# Exploring a minibinder interface through side-chain substitutions

The target is glyoxalase/bleomycin resistance protein/dioxygenase:3-demethylubiquinone-9 3-methyltransferase.

Target sequence: MQLANYLFFTTQCEAALDFYTRCGLGRVTALMRHGDHGVPLACEGMRGKVMHSRFEGPGLLFFASDNHDAEPMRGSAHMLILDNRATTDRLFTALADGGEITTHLAVQPWGSYYGKLTDRFGVQWMLDCLSQTAV

Starting minibinder sequence: NNPFAVDIEEATPAQFKGMIIMLKFLLEMAREAEAEGDDLIMEAIVRRLLRQLLKALTGGAEEFKRQLEKNEDIIEILEKFIRYLQRQLKKVQ

Folding the sequences together gives this model.
């Protein structure tokens, strides 16, 4: 059994993927568009929007598409588990740009360097930088 | 009343060619999934994409819709569908 994440946007999937690429999360490794090659569409408003995509980075893989009746992303978050504070700071700042910080990135009461945000596309992210073991 | 839906019996040569191209992409994905030890995620994605294509068709694809709903072998469905469309394309050229 495997788990795969599939993110549904309404019209902004490509803009979201471009944003995640610029944040340094990874790159698009596959992309198909609605109506490519003159293939028939059930909804003409979706022509040129993302029918299917694959996004990959170090330790990260998800699929994404545009669907005209997609529901807002609520009640879940993607958790990035990191081991480097500088990388955590950079990714948190980049992902939060144009979005909302819901828990400021800081050392939390349980000892982790952690923060939470909703990005400009409504996707929720948690970044958790594990404490280093004393030598 | 979807003005963008296509009946296969009324499809243009360009529409047949486009559907064949898309189905060949899906077939390649399905064959890679099988070769990599039956990648269940990729197979599910291929089935979802085929269902989306079939939703845009108003007639002529009922057998393939039924085969997909009954969870039949996706490679066999795609191969049969490509051959069917190739035969239909020859009739209108």

Every structure and binding change described here comes from a computer prediction, with nothing measured at the bench.

## 1. Phe4 to Ile and Arg48 to Gln

The binder's Phe4, in its opening loop, rests against the target's Glu44. Arg48, on the binder's second helix, lies against the target's Tyr6 and hydrogen-bonds to both that residue and the backbone of Met51.

The variant is a poorer predicted binder, so the starting design remains the parent sequence. Ile4 contacts the target's Leu41, Ala42 and Glu44, but Gln48 loses hold of the target. Glutamine is probably too short to bridge arginine's partners, although either substitution could contribute.

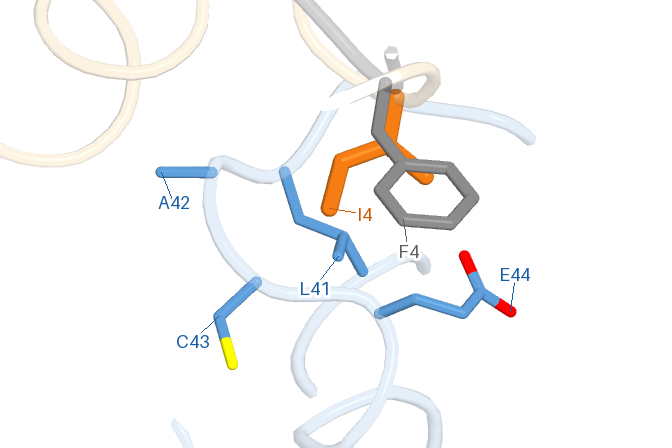
Phe4 to Ile, with the old side chain in gray, the new one in orange and target residues Leu41, Ala42, Cys43 and Glu44 in blue. In every panel, a dashed line is a polar contact in that particular model; the text goes by what most predictions agree on, which may be fewer bonds.

## 2. Phe4 to Asn and Ala14 to Lys

Phe4 gives up its ring beside the target's Glu44 for a small polar group. Ala14, on the first helix, only grazes the target's His37.

This pair makes a better predicted binder and becomes the parent sequence. Asn4 has no lasting contact, while Lys14 brushes the target's His37 and Gly38. Elsewhere, the binder's Met22 and Leu57 settle against the target's Met51 and Pro40, respectively. The gain may come from this subtle reseating, and neither substitution can take sole credit.

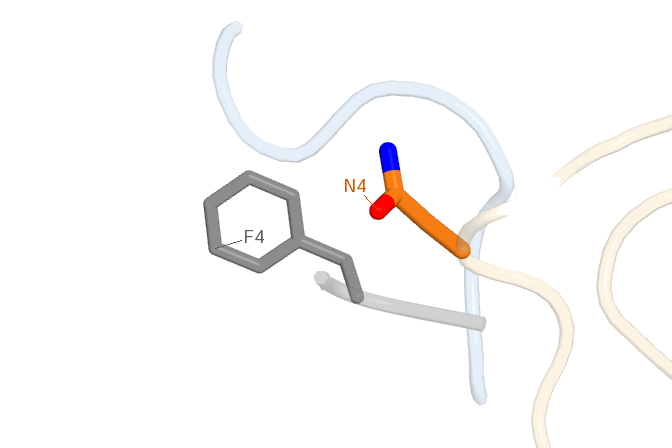
Phe4 to Asn, with the old binder overlaid on the new pose and no target residue near enough to draw.

## 3. Phe25 to Gln

Phe25, on the first helix, makes only glancing contact with the target's Met32.

Glutamine here gives a better predicted binder, and it is carried forward. Gln25 touches Met32 just as lightly, so the contacts do not explain the improvement. A flexible polar side chain may simply suit the edge of the interface better than a large, underused ring.

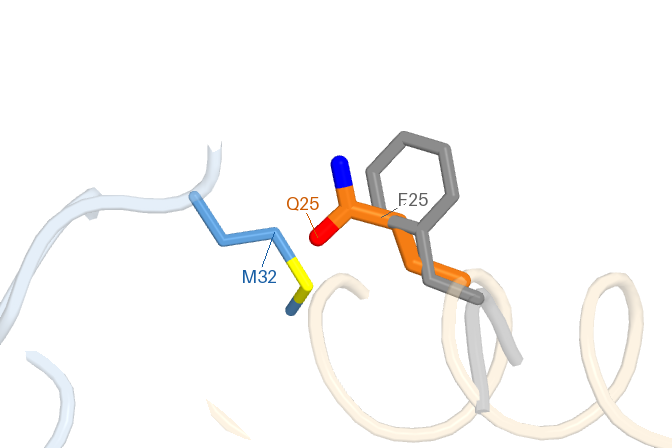
Phe25 to Gln beside the target's Met32.

## 4. Val6 to Ile and Ile45 to Val

Val6, in the opening loop, leans on the target's Pro40. Ile45, on the second helix, sits against His52 and Phe63 of the target's strands.

The result is a poorer predicted binder, and the parent sequence stays. Ile6 keeps the proline contact, whereas Val45 reaches His52 but no longer Phe63. Losing a carbon from this hydrophobic contact is the likelier cause, though the substitutions are not separated.

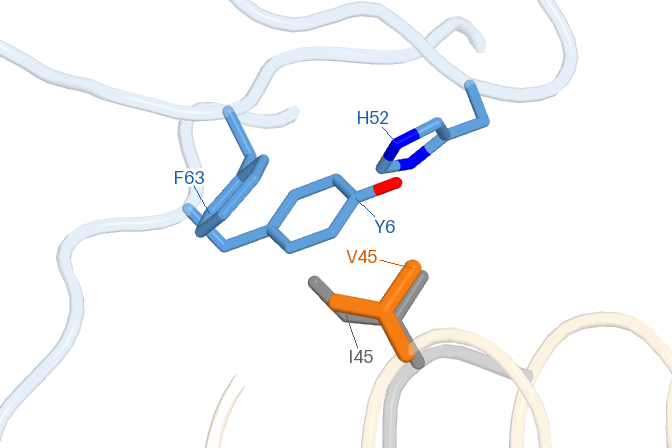
Ile45 to Val among the target's Tyr6, His52 and Phe63.

## 5. Asp39 to Glu

Asp39, in the loop before the second helix, just reaches the target's Gln2.

Predicted binding is about the same, so Asp39 is retained. Glu39 drifts clear of the target, while the binder's Met42 and Ile45 pick up contacts with the target's Phe63 and Tyr6, respectively. With the charge preserved, side-chain length seems to matter little here.

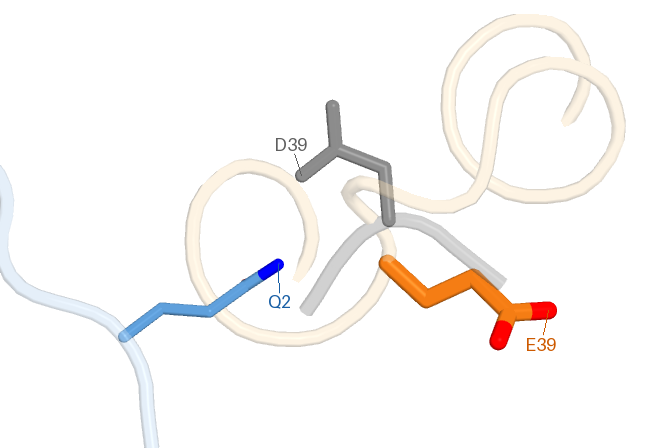
Asp39 to Glu near the target's Gln2.

## 6. Ile41 to Leu and Arg48 to Ala

On the second helix, Ile41 nestles among the target's Gln2, Ala4 and Phe63. In this parent sequence, Arg48 hydrogen-bonds to the target's Tyr6 and lies against Phe8.

This variant is a far poorer predicted binder and is dropped. Leu41 keeps only Ala4, Ala48 falls out of contact, and the binder's Met22 shifts from the target's Met51 to Met32 and His37. Both substitutions plausibly hurt: leucine branches at a different point from isoleucine, and alanine's side chain cannot hydrogen-bond.

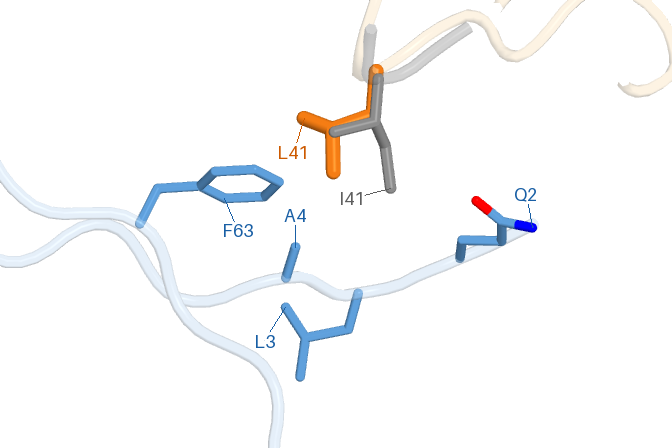
Ile41 to Leu with the target's Gln2, Leu3, Ala4 and Phe63.

## 7. Gly18 to Val and Arg48 to Trp

Gly18, on the first helix, skims the target's His37 and Val39. Arg48 trades its hydrogen bond to the target's Tyr6 and contact with Phe8 for an aromatic side chain.

A far poorer predicted binder results, and neither substitution is kept. Val18 meets the target's Val39, and Trp48 lies against Tyr6 and Phe8 without the hydrogen bond. The binder's Met19 and Leu57 both lose the target's Pro40. Aromatic bulk may be no substitute for arginine's polar tip, and valine may crowd the target's loop.

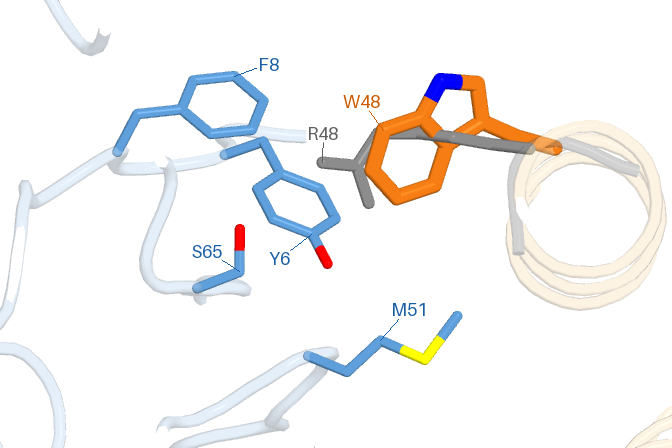
Arg48 to Trp with the target's Tyr6, Phe8, Met51 and Ser65.

## 8. Asp39 to Glu and Lys55 to Ala

Asp39 lightly touches the target's Gln2, and Lys55, late in the second helix, grazes the target's Ala42.

The variant is neither a better nor a poorer predicted binder, leaving the parent sequence in place. Glu39 behaves as it does alone, and Ala55 still grazes Ala42. Lysine's length and charge appear dispensable here.

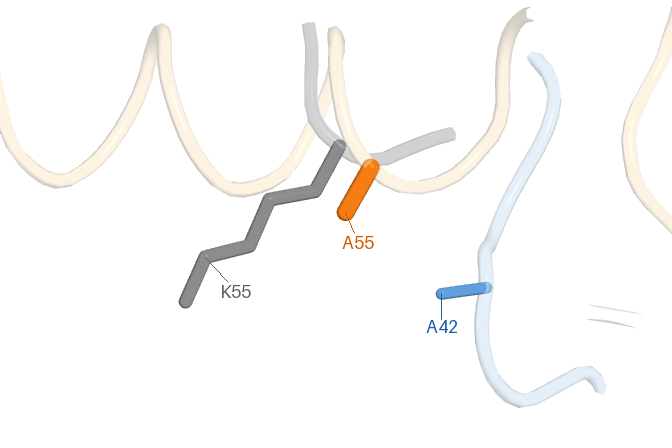
Lys55 to Ala next to the target's Ala42.

## 9. Arg48 to Lys and Leu49 to Glu

Arg48 engages the target's Tyr6 and Phe8, and its neighbor Leu49 covers the target's Met51 and His52.

Together these substitutions make a far poorer predicted binder, and both are discarded. Lys48 only brushes the target's Tyr6, Phe8, Met51, Ser65 and Asn67, while Glu49 keeps Met51 but loses His52. Lysine preserves the charge but lacks arginine's flat hydrogen-bonding group. Glutamate probably adds a cost by placing a charge against a largely nonpolar patch.

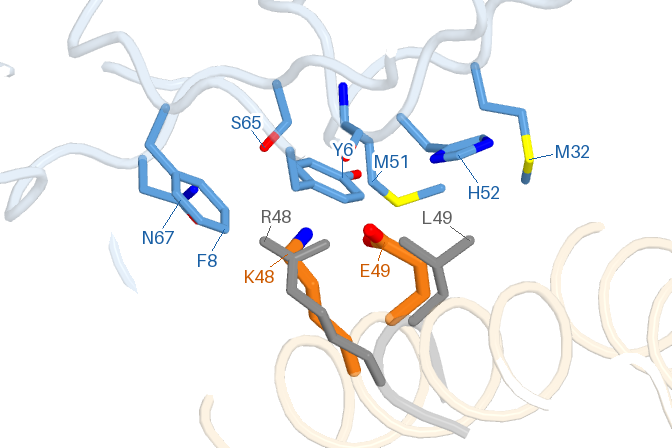
Arg48 to Lys and Leu49 to Glu, with target residues including Tyr6, Phe8, Met51 and His52.

## 10. Asp38 to Glu and Gln52 to Ile

Asp38, in the loop before the second helix, stays clear of the target. Gln52, on that helix, makes faint contact with the target's His34 and Met51.

The variant is a better predicted binder and takes over as the parent sequence. Glu38 remains out of contact, but Ile52 fits snugly against His34 and Met51. The binder's Arg48 also gains hydrogen bonds to the target's Ser65 and Met51 backbone. Isoleucine's nonpolar surface probably improves the fit, although it is never tested without Glu38.

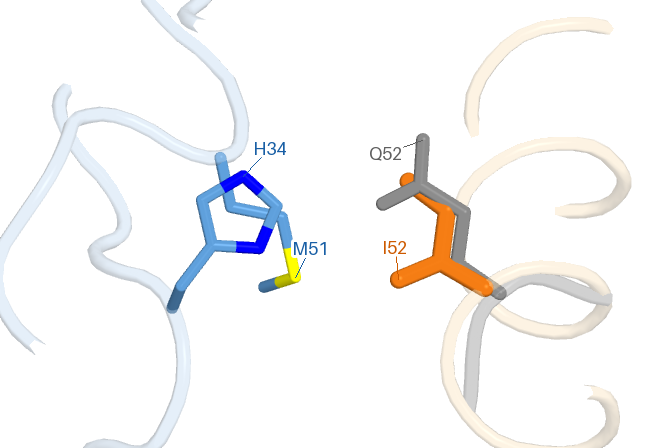
Gln52 to Ile against the target's His34 and Met51.

## 11. Met22 to Leu

Met22, on the first helix, contacts the target's Val39 and Met51.

Leucine leaves predicted binding essentially unchanged and is not adopted. Leu22 holds Val39 but loses Met51, suggesting that a similarly sized hydrophobic residue can do the job without methionine's full reach.

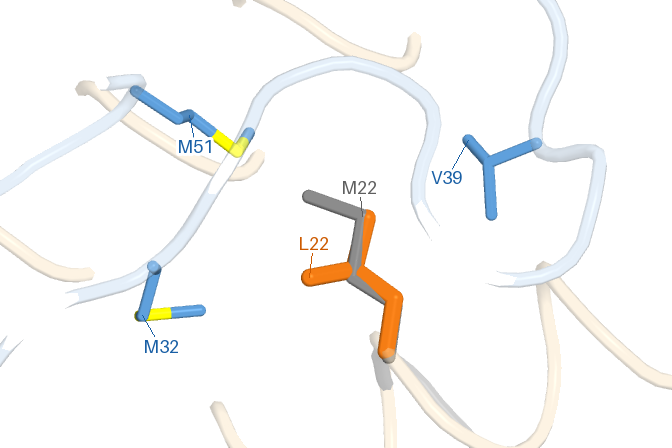
Met22 to Leu with the target's Met32, Val39 and Met51.

## 12. Lys55 to Glu

This substitution reverses the charge of Lys55, which skims the target's Ala42.

The variant is a comparable predicted binder, so lysine stays. Glu55 makes the same light contact, and the binder's Leu26 and Ile45 gain the target's Met32 and Tyr6, respectively. As with alanine, the position seems too peripheral for charge to matter.

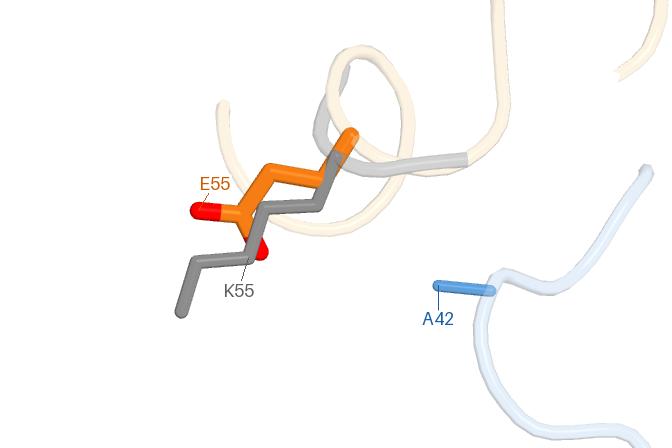
Lys55 to Glu beside the target's Ala42.

## 13. Met29 to Leu and Leu40 to Val

Met29, on the first helix, brushes the target's Met32. Leu40, early in the second helix, rests on the target's Gln2.

This combination is a poorer predicted binder and is set aside. Leu29 grazes the target's Met32 and His52, Val40 loosens its contact with Gln2, and the binder's Arg48 loses its bond to the target's Met51 backbone. New contacts with the target's Met32 and Phe63 do not compensate. The shorter valine may unsettle the second helix, but Leu29 could also be responsible.

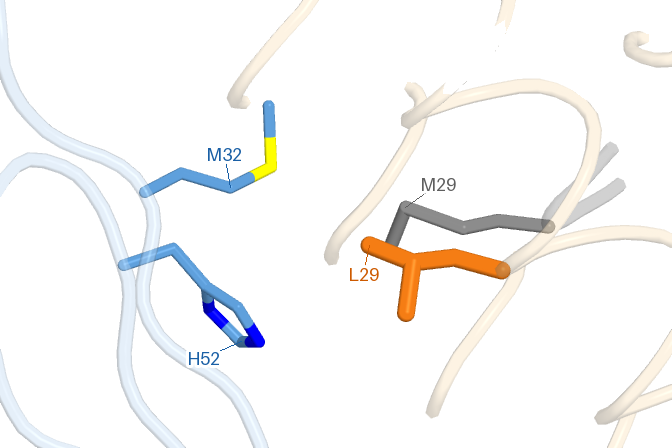
Met29 to Leu near the target's Met32 and His52.

## 14. Glu28 to Arg

Glu28, on the first helix, has no persistent contact with the target.

Predicted binding holds level, and the parent sequence stands. Arg28 also stays clear, though the binder's Gln25 settles against the target's Met32. Distance from the target probably explains why the charge reversal is tolerated.

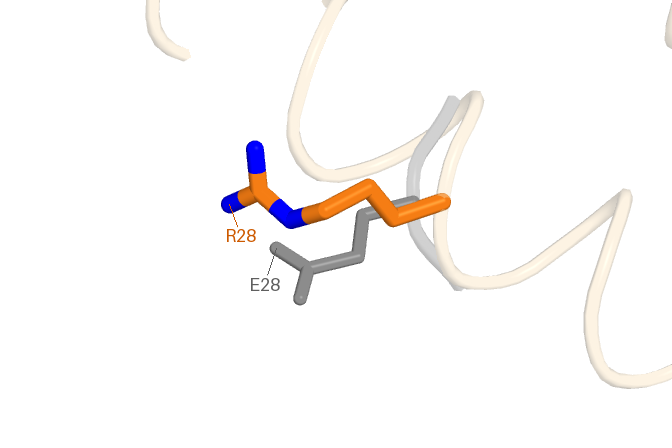
Glu28 to Arg, with no target residue close enough to show.

## 15. Met22 to Leu and Leu68 to Val

Met22 touches the target's Val39 and Met51, while Leu68, on the third helix, lies away from the interface.

The variant is an equally good predicted binder and is not carried forward. Val68 stays off the target, and Leu22 this time reaches both Val39 and Met51. Since the outcome matches that of Leu22 alone, this Met51 contact seems to count for little.

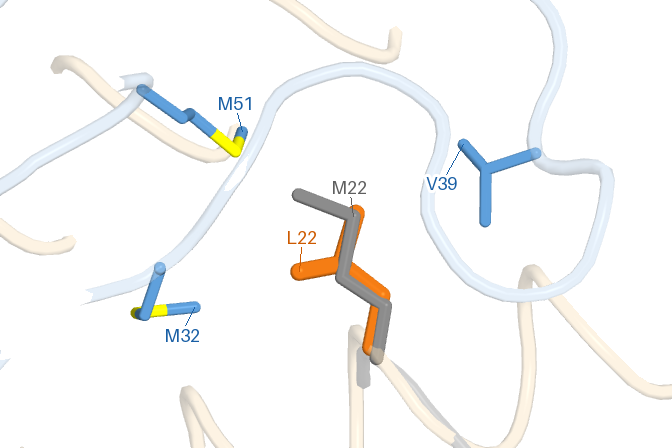
Met22 to Leu among the target's Met32, Val39 and Met51.

## 16. Ile21 to Ser and Ile45 to Ala

Ile21, on the first helix, lies against the target's His37. Ile45 covers the target's His52 and Phe63.

Shrinking both yields a far poorer predicted binder, so both isoleucines remain. Ser21 loses contact, Ala45 only skims His52, and the binder's Met19 slips off the target's Val39. The drop fits the pattern seen with Val45, suggesting a need for hydrophobic bulk there, though Ser21 may share the blame.

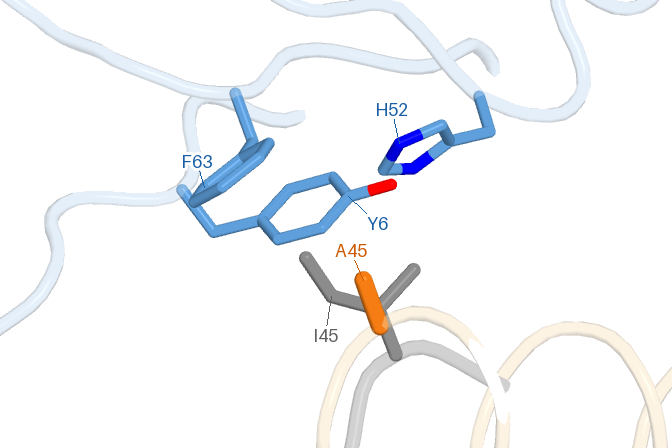
Ile45 to Ala with the target's Tyr6, His52 and Phe63.

## 17. Met22 to Leu and Lys55 to Glu

Met22 sits against the target's Val39 and Met51, and Lys55 lightly touches the target's Ala42.

Neutral separately, the substitutions also leave predicted binding about the same together, and the parent sequence stays. Leu22 retains only Val39, and Glu55 still brushes Ala42. Neither appears to change the other's effect.

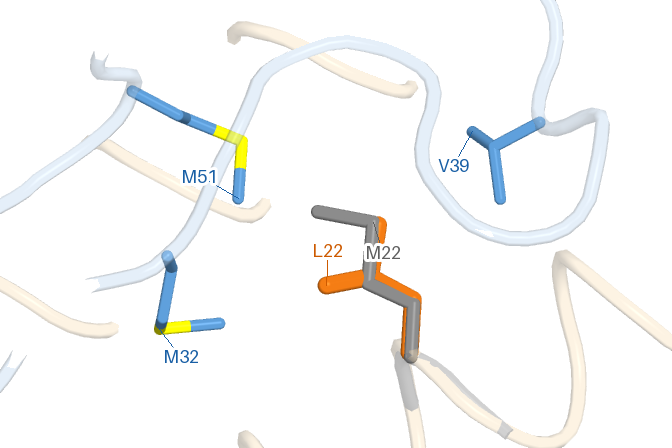
Met22 to Leu alongside the target's Met32, Val39 and Met51.

## 18. Pro13 to Glu and Lys55 to Glu

Pro13, at the start of the first helix, does not engage the target. Lys55 grazes the target's Ala42.

This is no better or poorer a predicted binder, and it is not kept. Glu13 stays clear and Glu55 keeps the light contact, so both sites seem able to accept a negative charge. Against the target's Tyr6, the binder's Ile45 gains packing as Arg48 loses it.

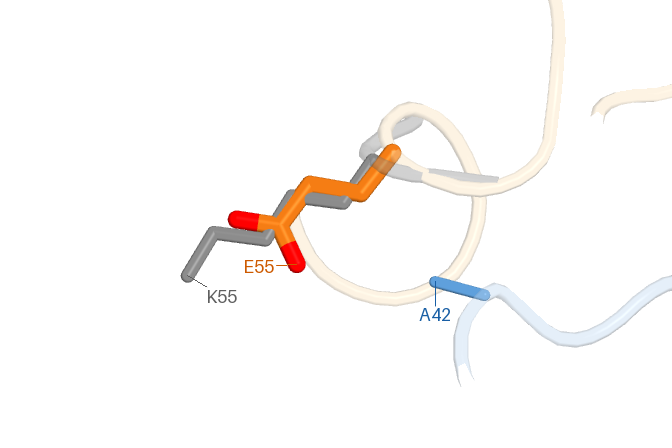
Lys55 to Glu near the target's Ala42.

## 19. Asn4 to Leu and Ile41 to Ser

Asn4 now brushes the target's Ala42. Ile41 fits among the target's Gln2, Ala4 and Phe63, and its backbone hydrogen-bonds to Gln2.

The variant is a poorer predicted binder and is discarded. Leu4 only skims the target's Leu41 and Ala42, while Ser41 loses all of isoleucine's contacts, including the backbone bond. A small polar side chain probably cannot anchor this end of the helix, though Leu4 may contribute too.

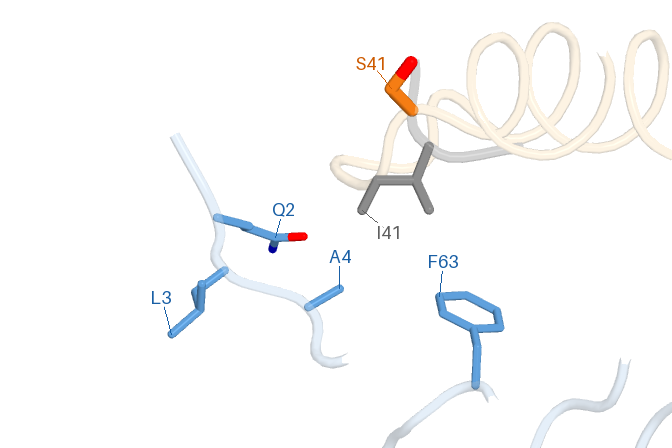
Ile41 to Ser with the target's Gln2, Leu3, Ala4 and Phe63.

## What this target wants from a binder

The best design is variant 10, carrying Phe4 to Asn, Ala14 to Lys, Phe25 to Gln, Asp38 to Glu and Gln52 to Ile. It is a far better predicted binder than the starting design, and its interface is modelled with confidence.

Final sequence: NNPNAVDIEEATPKQFKGMIIMLKQLLEMAREAEAEGEDLIMEAIVRRLLRILLKALTGGAEEFKRQLEKNEDIIEILEKFIRYLQRQLKKVQ

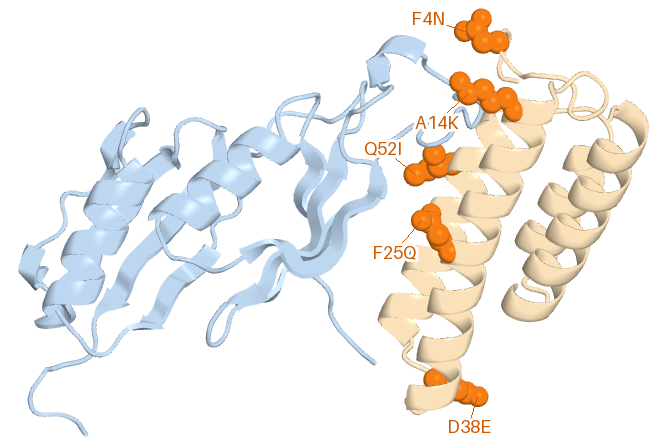
The final complex, with the target in pale blue, the binder in pale orange and side chains that differ from the start as orange spheres.

The predictions favor a helix that lays hydrophobic side chains across the target's strands and nearby loops. The binder's Ile41 meets Gln2, Ala4 and Phe63; Ile45 meets His52 and Phe63; Leu49 covers Met32, Met51 and His52; and Ile52 fits against His34 and Met51. Among them, Arg48 hydrogen-bonds to the target's Tyr6, Ser65 and Met51 backbone. Every variant replacing this arginine is a poorer predicted binder, although each also carries another substitution.

The target's loop from His37 to Ala42 offers a second, mostly nonpolar grip. Its Pro40 is surrounded by the binder's Val6, Gln15, Met19, Ala56 and Leu57, while Ile21 rests on its His37, and methionine or leucine at binder position 22 covers its Val39.

At the binder's edges, the predictions favor glutamine over phenylalanine at position 25 and tolerate charge changes at 13, 28 and 55. Mostly on the evidence of paired substitutions, they argue against replacing Arg48, shrinking or reshaping Ile41 and Ile45, or putting a negative charge at position 49.